# Mutations in an antibody Fv against a DUF7716 domain-containing protein

The target is a DUF7716 domain-containing protein from Gammaproteobacteria.

Target sequence: MRLESNLENVMSEIDSFEWNLYAYIYPDNSICMSSLILIIDDAEEERGDDDEPIYPVAKGYKSFLSVADLQSIKSNLLEQKPDYSQNELLSAVMHYYENDAFILINS

Starting Fv, numbered sequentially along each chain: VH: QVQLQESGPGLVKPSETLSLTCTVSGFSDSYYSDHWVRQAPGKGLEWLGVILHDGETSYNTPFTSRLTISVDTSKNQFSLKLSSVTAADTAVYYCARKESRKEIHWGQGTLVTVSS VL: EIVLTQSPDFQSVTPKEKVTITCRASQSILNKLHWYQQKPDQSPKLLIKHASTLVSGIPSRFSGSGSGTDFTLTINSLEAEDAATYYCQQSVFYELTFGQGTKLEIK

All structures and binding changes described here are computed predictions, and none was measured in the lab.

1. In which direction does heavy p.Tyr31Leu move predicted binding? Sharply downward. In the starting design, this CDR-H1 tyrosine rests against target Tyr97 and Glu98, and with leucine the Fv cannot be placed reliably on the target. The starting interface seems to depend on packing that the smaller side chain cannot supply. The start remains the working design.

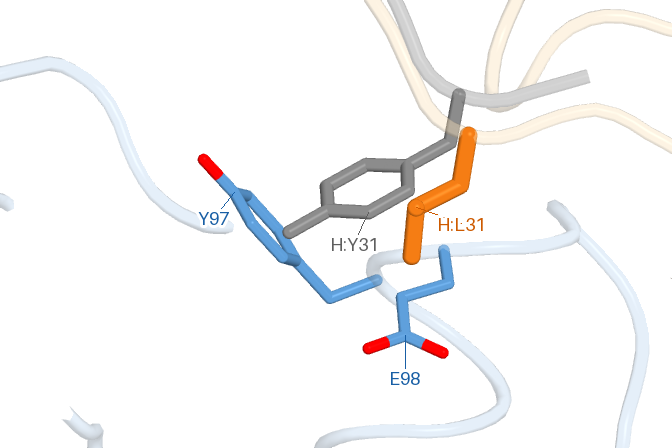
Heavy p.Tyr31Leu is overlaid on the earlier pose near target Tyr97 and Glu98, with the old side chain gray, the new one orange and target residues blue. The close-ups each come from a single predicted structure, whose polar contacts are dashed; the discussion ignores those that don't recur across predictions.

2. Does heavy p.Tyr32Asp tend to improve or spoil modelled binding? It spoils it badly. Heavy Tyr32 has no consistent contact with the target, yet the aspartate candidate has no dependable binding mode. Direct contacts do not explain this, although the ring may support the shape of CDR-H1. Tyrosine stays.

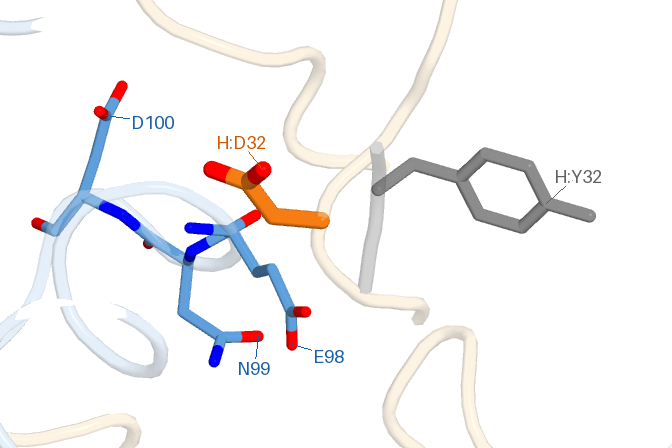
Heavy p.Tyr32Asp is overlaid on the earlier pose beside target Glu98, Asn99 and Asp100.

3. Is the predicted effect of heavy p.Lys102His on affinity positive, negative or null? Strongly negative. This CDR-H3 lysine only grazes target Asp100, but with histidine the arrangement of the complex becomes uncertain. A positive charge near that aspartate may matter more than so slight a contact suggests. The mutation is dropped.

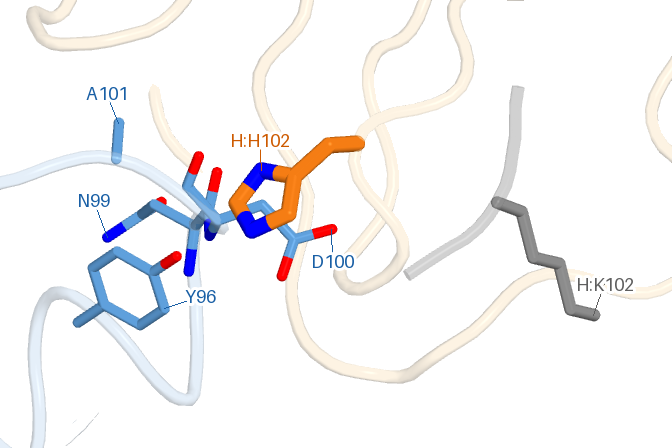
Heavy p.Lys102His is overlaid on the earlier pose with target Tyr96, Asn99, Asp100 and Ala101.

4. In predicted binding, is light p.Leu30Tyr an improvement or a regression from the working design? An improvement. In CDR-L1, leucine touches only target Phe102. Tyrosine keeps that contact, lies against target Ser72 and Asn76, and hydrogen-bonds to target Asn76 and Glu79. Its ring and hydroxyl appear to suit a spot where an aromatic residue meets a polar helix face. Elsewhere, light Tyr94 gains a hydrogen bond to target His95 and packing with target Asn99 and Ala101, while heavy Tyr31 leaves target Tyr97 and heavy Arg101 loses its salt bridge to target Asp100. This candidate becomes the working design.

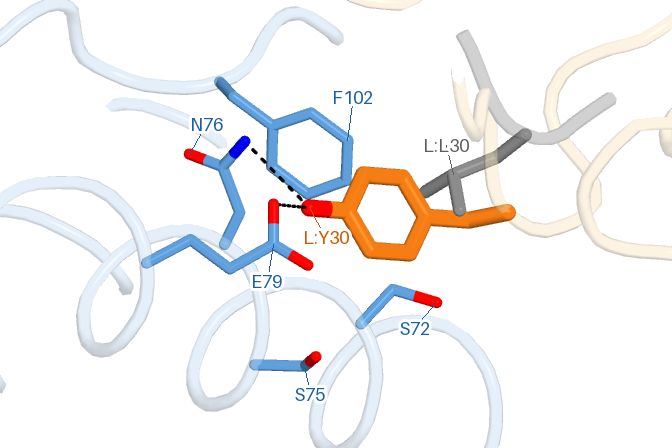
Light p.Leu30Tyr is shown with target Ser72, Ser75, Asn76, Glu79 and Phe102.

5. Does heavy p.Glu99His confer better predicted recognition of the target? No, recognition is expected to worsen greatly. The CDR-H3 glutamate makes only marginal contact with target Asp100, and the histidine candidate finds no convincing placement. The contacts leave this unexplained, though a role within the loop is possible. Glutamate is retained.

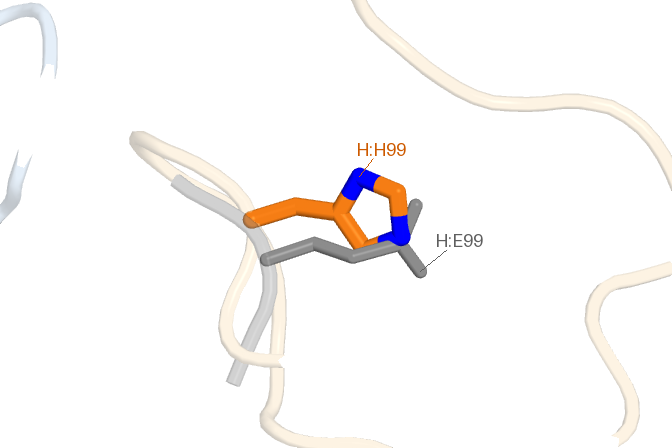
Heavy p.Glu99His is shown with no target residue close enough to draw.

6. For light p.Lys32Val, which way does computed binding shift, if at all? Downward. In the working design, this CDR-L1 lysine forms a salt bridge with target Asp69, hydrogen-bonds to target Tyr96, and lies against both that tyrosine and target Phe102. Valine keeps only the Phe102 contact, presumably because it lacks the reach and the charged tip. Heavy Arg101 regains its salt bridge to target Asp100 but loses its hydrogen bond to the backbone of target Tyr97. Lysine stays.

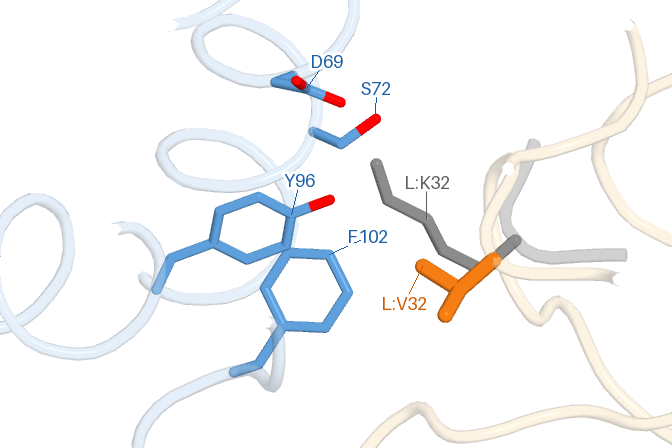
Light p.Lys32Val is shown with target Asp69, Ser72, Tyr96 and Phe102.

7. Would light p.Tyr30Asn tend to improve or spoil predicted binding? It spoils it severely. Tyrosine spans target Phe102 and the helix bearing Ser72, Asn76 and Glu79, whereas asparagine yields no trustworthy complex. Asparagine can form hydrogen bonds, but it is probably too short and too polar to cover this surface. The working design is unchanged.

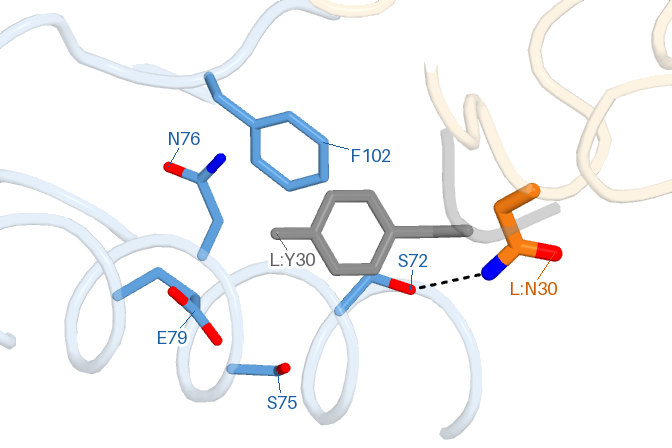
Light p.Tyr30Asn appears beside target Ser72, Asn76, Glu79 and Phe102.

8. Is the effect of heavy p.Arg101Ile on modelled affinity positive, negative or null? About null. The CDR-H3 arginine lies against target Tyr97 and hydrogen-bonds to its backbone, while its own backbone bonds to target Asp100. Isoleucine merely brushes that aspartate. However, light Lys32 trades its salt bridge with target Asp69 for one with target Asp100 and also bonds to that residue's backbone, and light His50 adds a hydrogen bond to the same aspartate. These gains may offset the losses, which include the bonds from heavy Ser100 to target Glu98 and from light Tyr30 to target Glu79. With no net benefit, arginine stays.

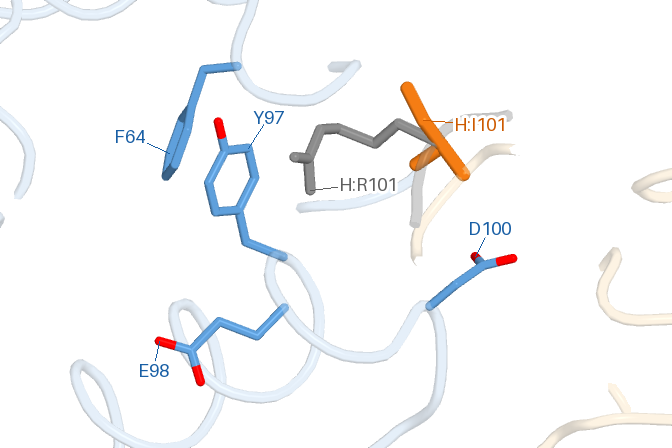
Heavy p.Arg101Ile is shown with target Phe64, Tyr97, Glu98 and Asp100.

9. Is heavy p.Glu99Arg an improvement or a regression in expected binding? A large regression. Glutamate hardly reaches target Asp100, and placing an opposite charge near that aspartate leaves the complex poorly defined. Since histidine also fares badly here, the glutamate may help to organize CDR-H3 among its basic neighbours. The candidate is set aside.

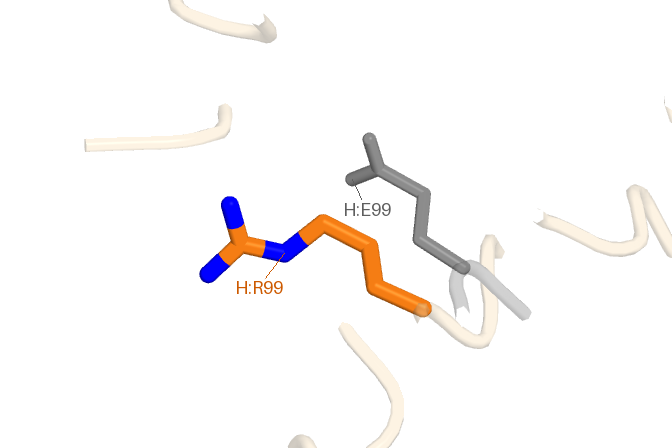
Heavy p.Glu99Arg is shown without target residues, as none lies near enough.

10. Is light p.Lys32Ala predicted to improve recognition of the target? No, predicted recognition becomes far worse. Lysine engages target Asp69, Tyr96 and Phe102, while alanine gives no reliable docking. The loss exceeds that with valine, which suggests that nonpolar bulk preserves part of this position's contribution and that length and charge supply more. Lysine is kept.

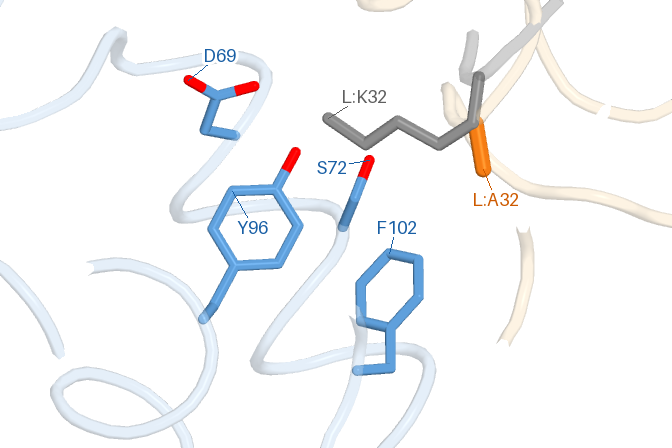
Light p.Lys32Ala appears with target Asp69, Ser72, Tyr96 and Phe102.

11. In which direction, if any, does light p.Phe93Tyr move predicted binding? Steeply upward. The CDR-L3 phenylalanine sits against target Phe102 and Leu104. Tyrosine preserves both contacts and adds a hydrogen bond to target Asn76, which light Tyr30 also engages. The added hydroxyl probably accounts for the gain, since it reaches a polar partner without sacrificing the ring's packing. The mutation joins the working design.

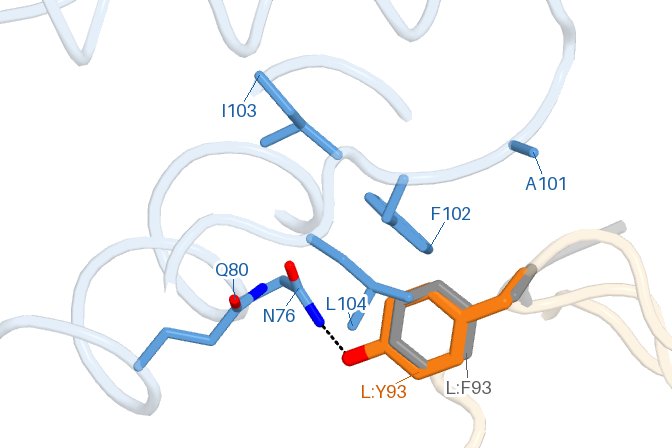
Light p.Phe93Tyr is shown with target Asn76, Gln80, Phe102, Ile103 and Leu104.

12. With light Tyr93 in place, does light p.Tyr30Asn tend to improve or spoil computed binding? Again it spoils it badly. Asparagine only skims target Ser72 and Phe102, without tyrosine's close packing or its hydrogen bonds to target Asn76 and Glu79. Light Tyr93 apparently cannot stand in for light Tyr30, so both are carried forward.

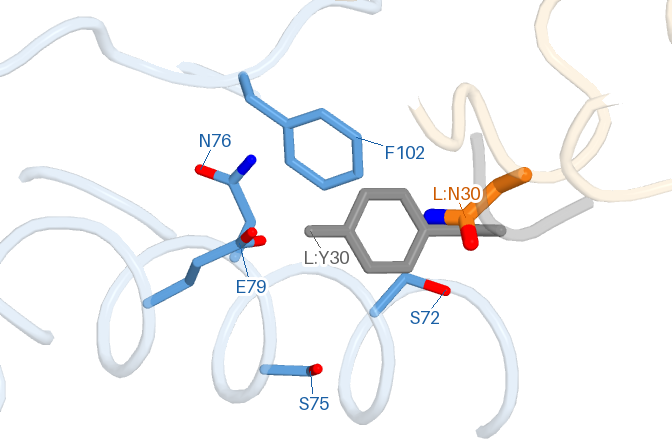
Light p.Tyr30Asn is drawn with target Ser72, Ser75, Asn76, Glu79 and Phe102.

13. In the present working design, is the predicted effect of heavy p.Tyr31Leu on affinity positive, negative or null? Essentially null. Tyrosine now leans only on target Glu98, and leucine does the same. Heavy Ser100 gains contact with target Asn99, while heavy Arg101 loses its bond to the backbone of target Tyr97. The same mutation is very costly in the first candidate, so the added light-chain contacts may have reduced the reliance on this ring. Leucine offers no advantage and is not adopted.

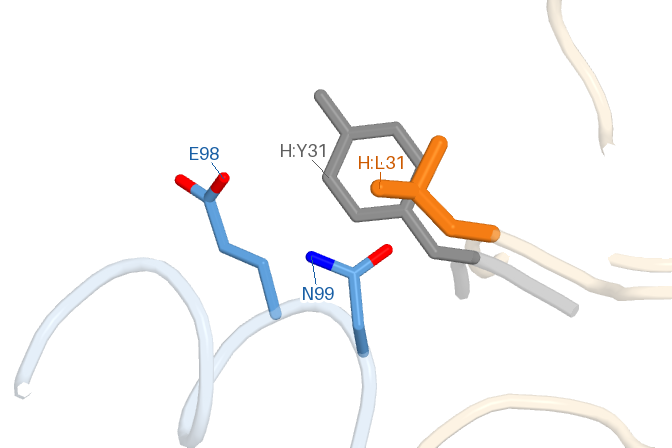
Heavy p.Tyr31Leu is shown beside target Glu98 and Asn99.

14. In modelled binding, is heavy p.Ser100Gly an improvement or a regression? An improvement. Serine hydrogen-bonds to the backbone of target Glu98, whereas glycine makes only glancing contact with target Glu98, Asn99 and Asp100. The gains lie with its neighbours: heavy Lys98 settles against target Asp100, and heavy Arg101 forms a salt bridge with that aspartate while moving its hydrogen bond from the backbone of target Tyr97 to that of Tyr96. Glycine's small size and flexibility may let CDR-H3 fit more closely around the acidic residue. This candidate becomes the working design.

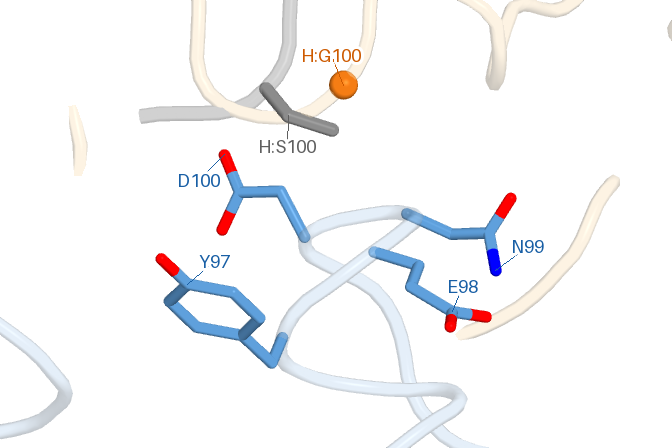
Heavy p.Ser100Gly is shown with target Tyr97, Glu98, Asn99 and Asp100.

15. Does light p.His50Thr confer improved recognition in the prediction? No, predicted recognition is about the same. The CDR-L2 histidine hydrogen-bonds to target Asp100, and threonine makes no lasting target contact. The bond seems dispensable, perhaps because the aspartate has other partners. Histidine stays.

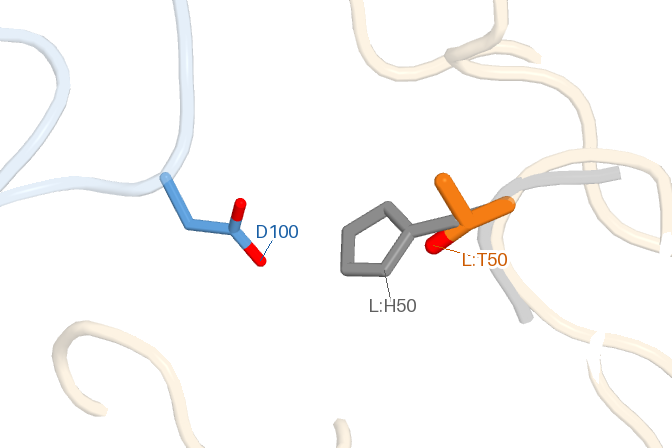
Light p.His50Thr is shown with target Asp100.

The best design overall is candidate 14, which carries light p.Leu30Tyr + p.Phe93Tyr and heavy p.Ser100Gly. Its predicted binding is far better than that of the start, and its interface is modelled with confidence.

Final sequence: VH: QVQLQESGPGLVKPSETLSLTCTVSGFSDSYYSDHWVRQAPGKGLEWLGVILHDGETSYNTPFTSRLTISVDTSKNQFSLKLSSVTAADTAVYYCARKEGRKEIHWGQGTLVTVSS VL: EIVLTQSPDFQSVTPKEKVTITCRASQSIYNKLHWYQQKPDQSPKLLIKHASTLVSGIPSRFSGSGSGTDFTLTINSLEAEDAATYYCQQSVYYELTFGQGTKLEIK

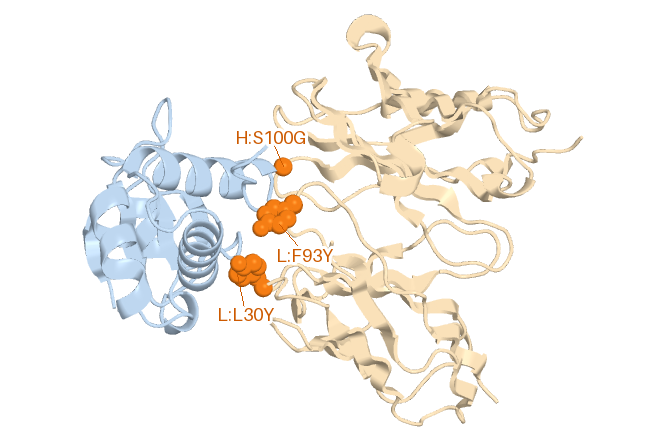
The whole final complex is shown with the target pale blue, the binder pale orange and the side chains that differ from the start as orange spheres.

Against this target, the predictions favor a light chain that surrounds target Phe102 and reaches the nearby helix. Tyrosines at light positions 30 and 93 do both, pairing ring packing with hydrogen bonds to target Asn76. Light position 32 does best with the long, charged lysine, which in the final design joins target Tyr96, Asp100 and Phe102. Light Val92 bonds backbone to backbone with target Phe102, and light Tyr94 rests on target His95, though neither position is varied here.

On the heavy chain, the predictions favor glycine at position 100, with Lys98 and Arg101 on either side forming salt bridges to target Asp100. Heavy Arg101 and light His50 can each be replaced at little predicted cost in the backgrounds tested, as can heavy Tyr31 once both light-chain tyrosines have been introduced. The changes to avoid are short side chains at light positions 30 and 32, aspartate in place of heavy Tyr32, histidine or arginine in place of heavy Glu99, and histidine in place of heavy Lys102. Those three heavy-chain residues have little direct contact with the target, yet predicted binding falls steeply with every replacement tried.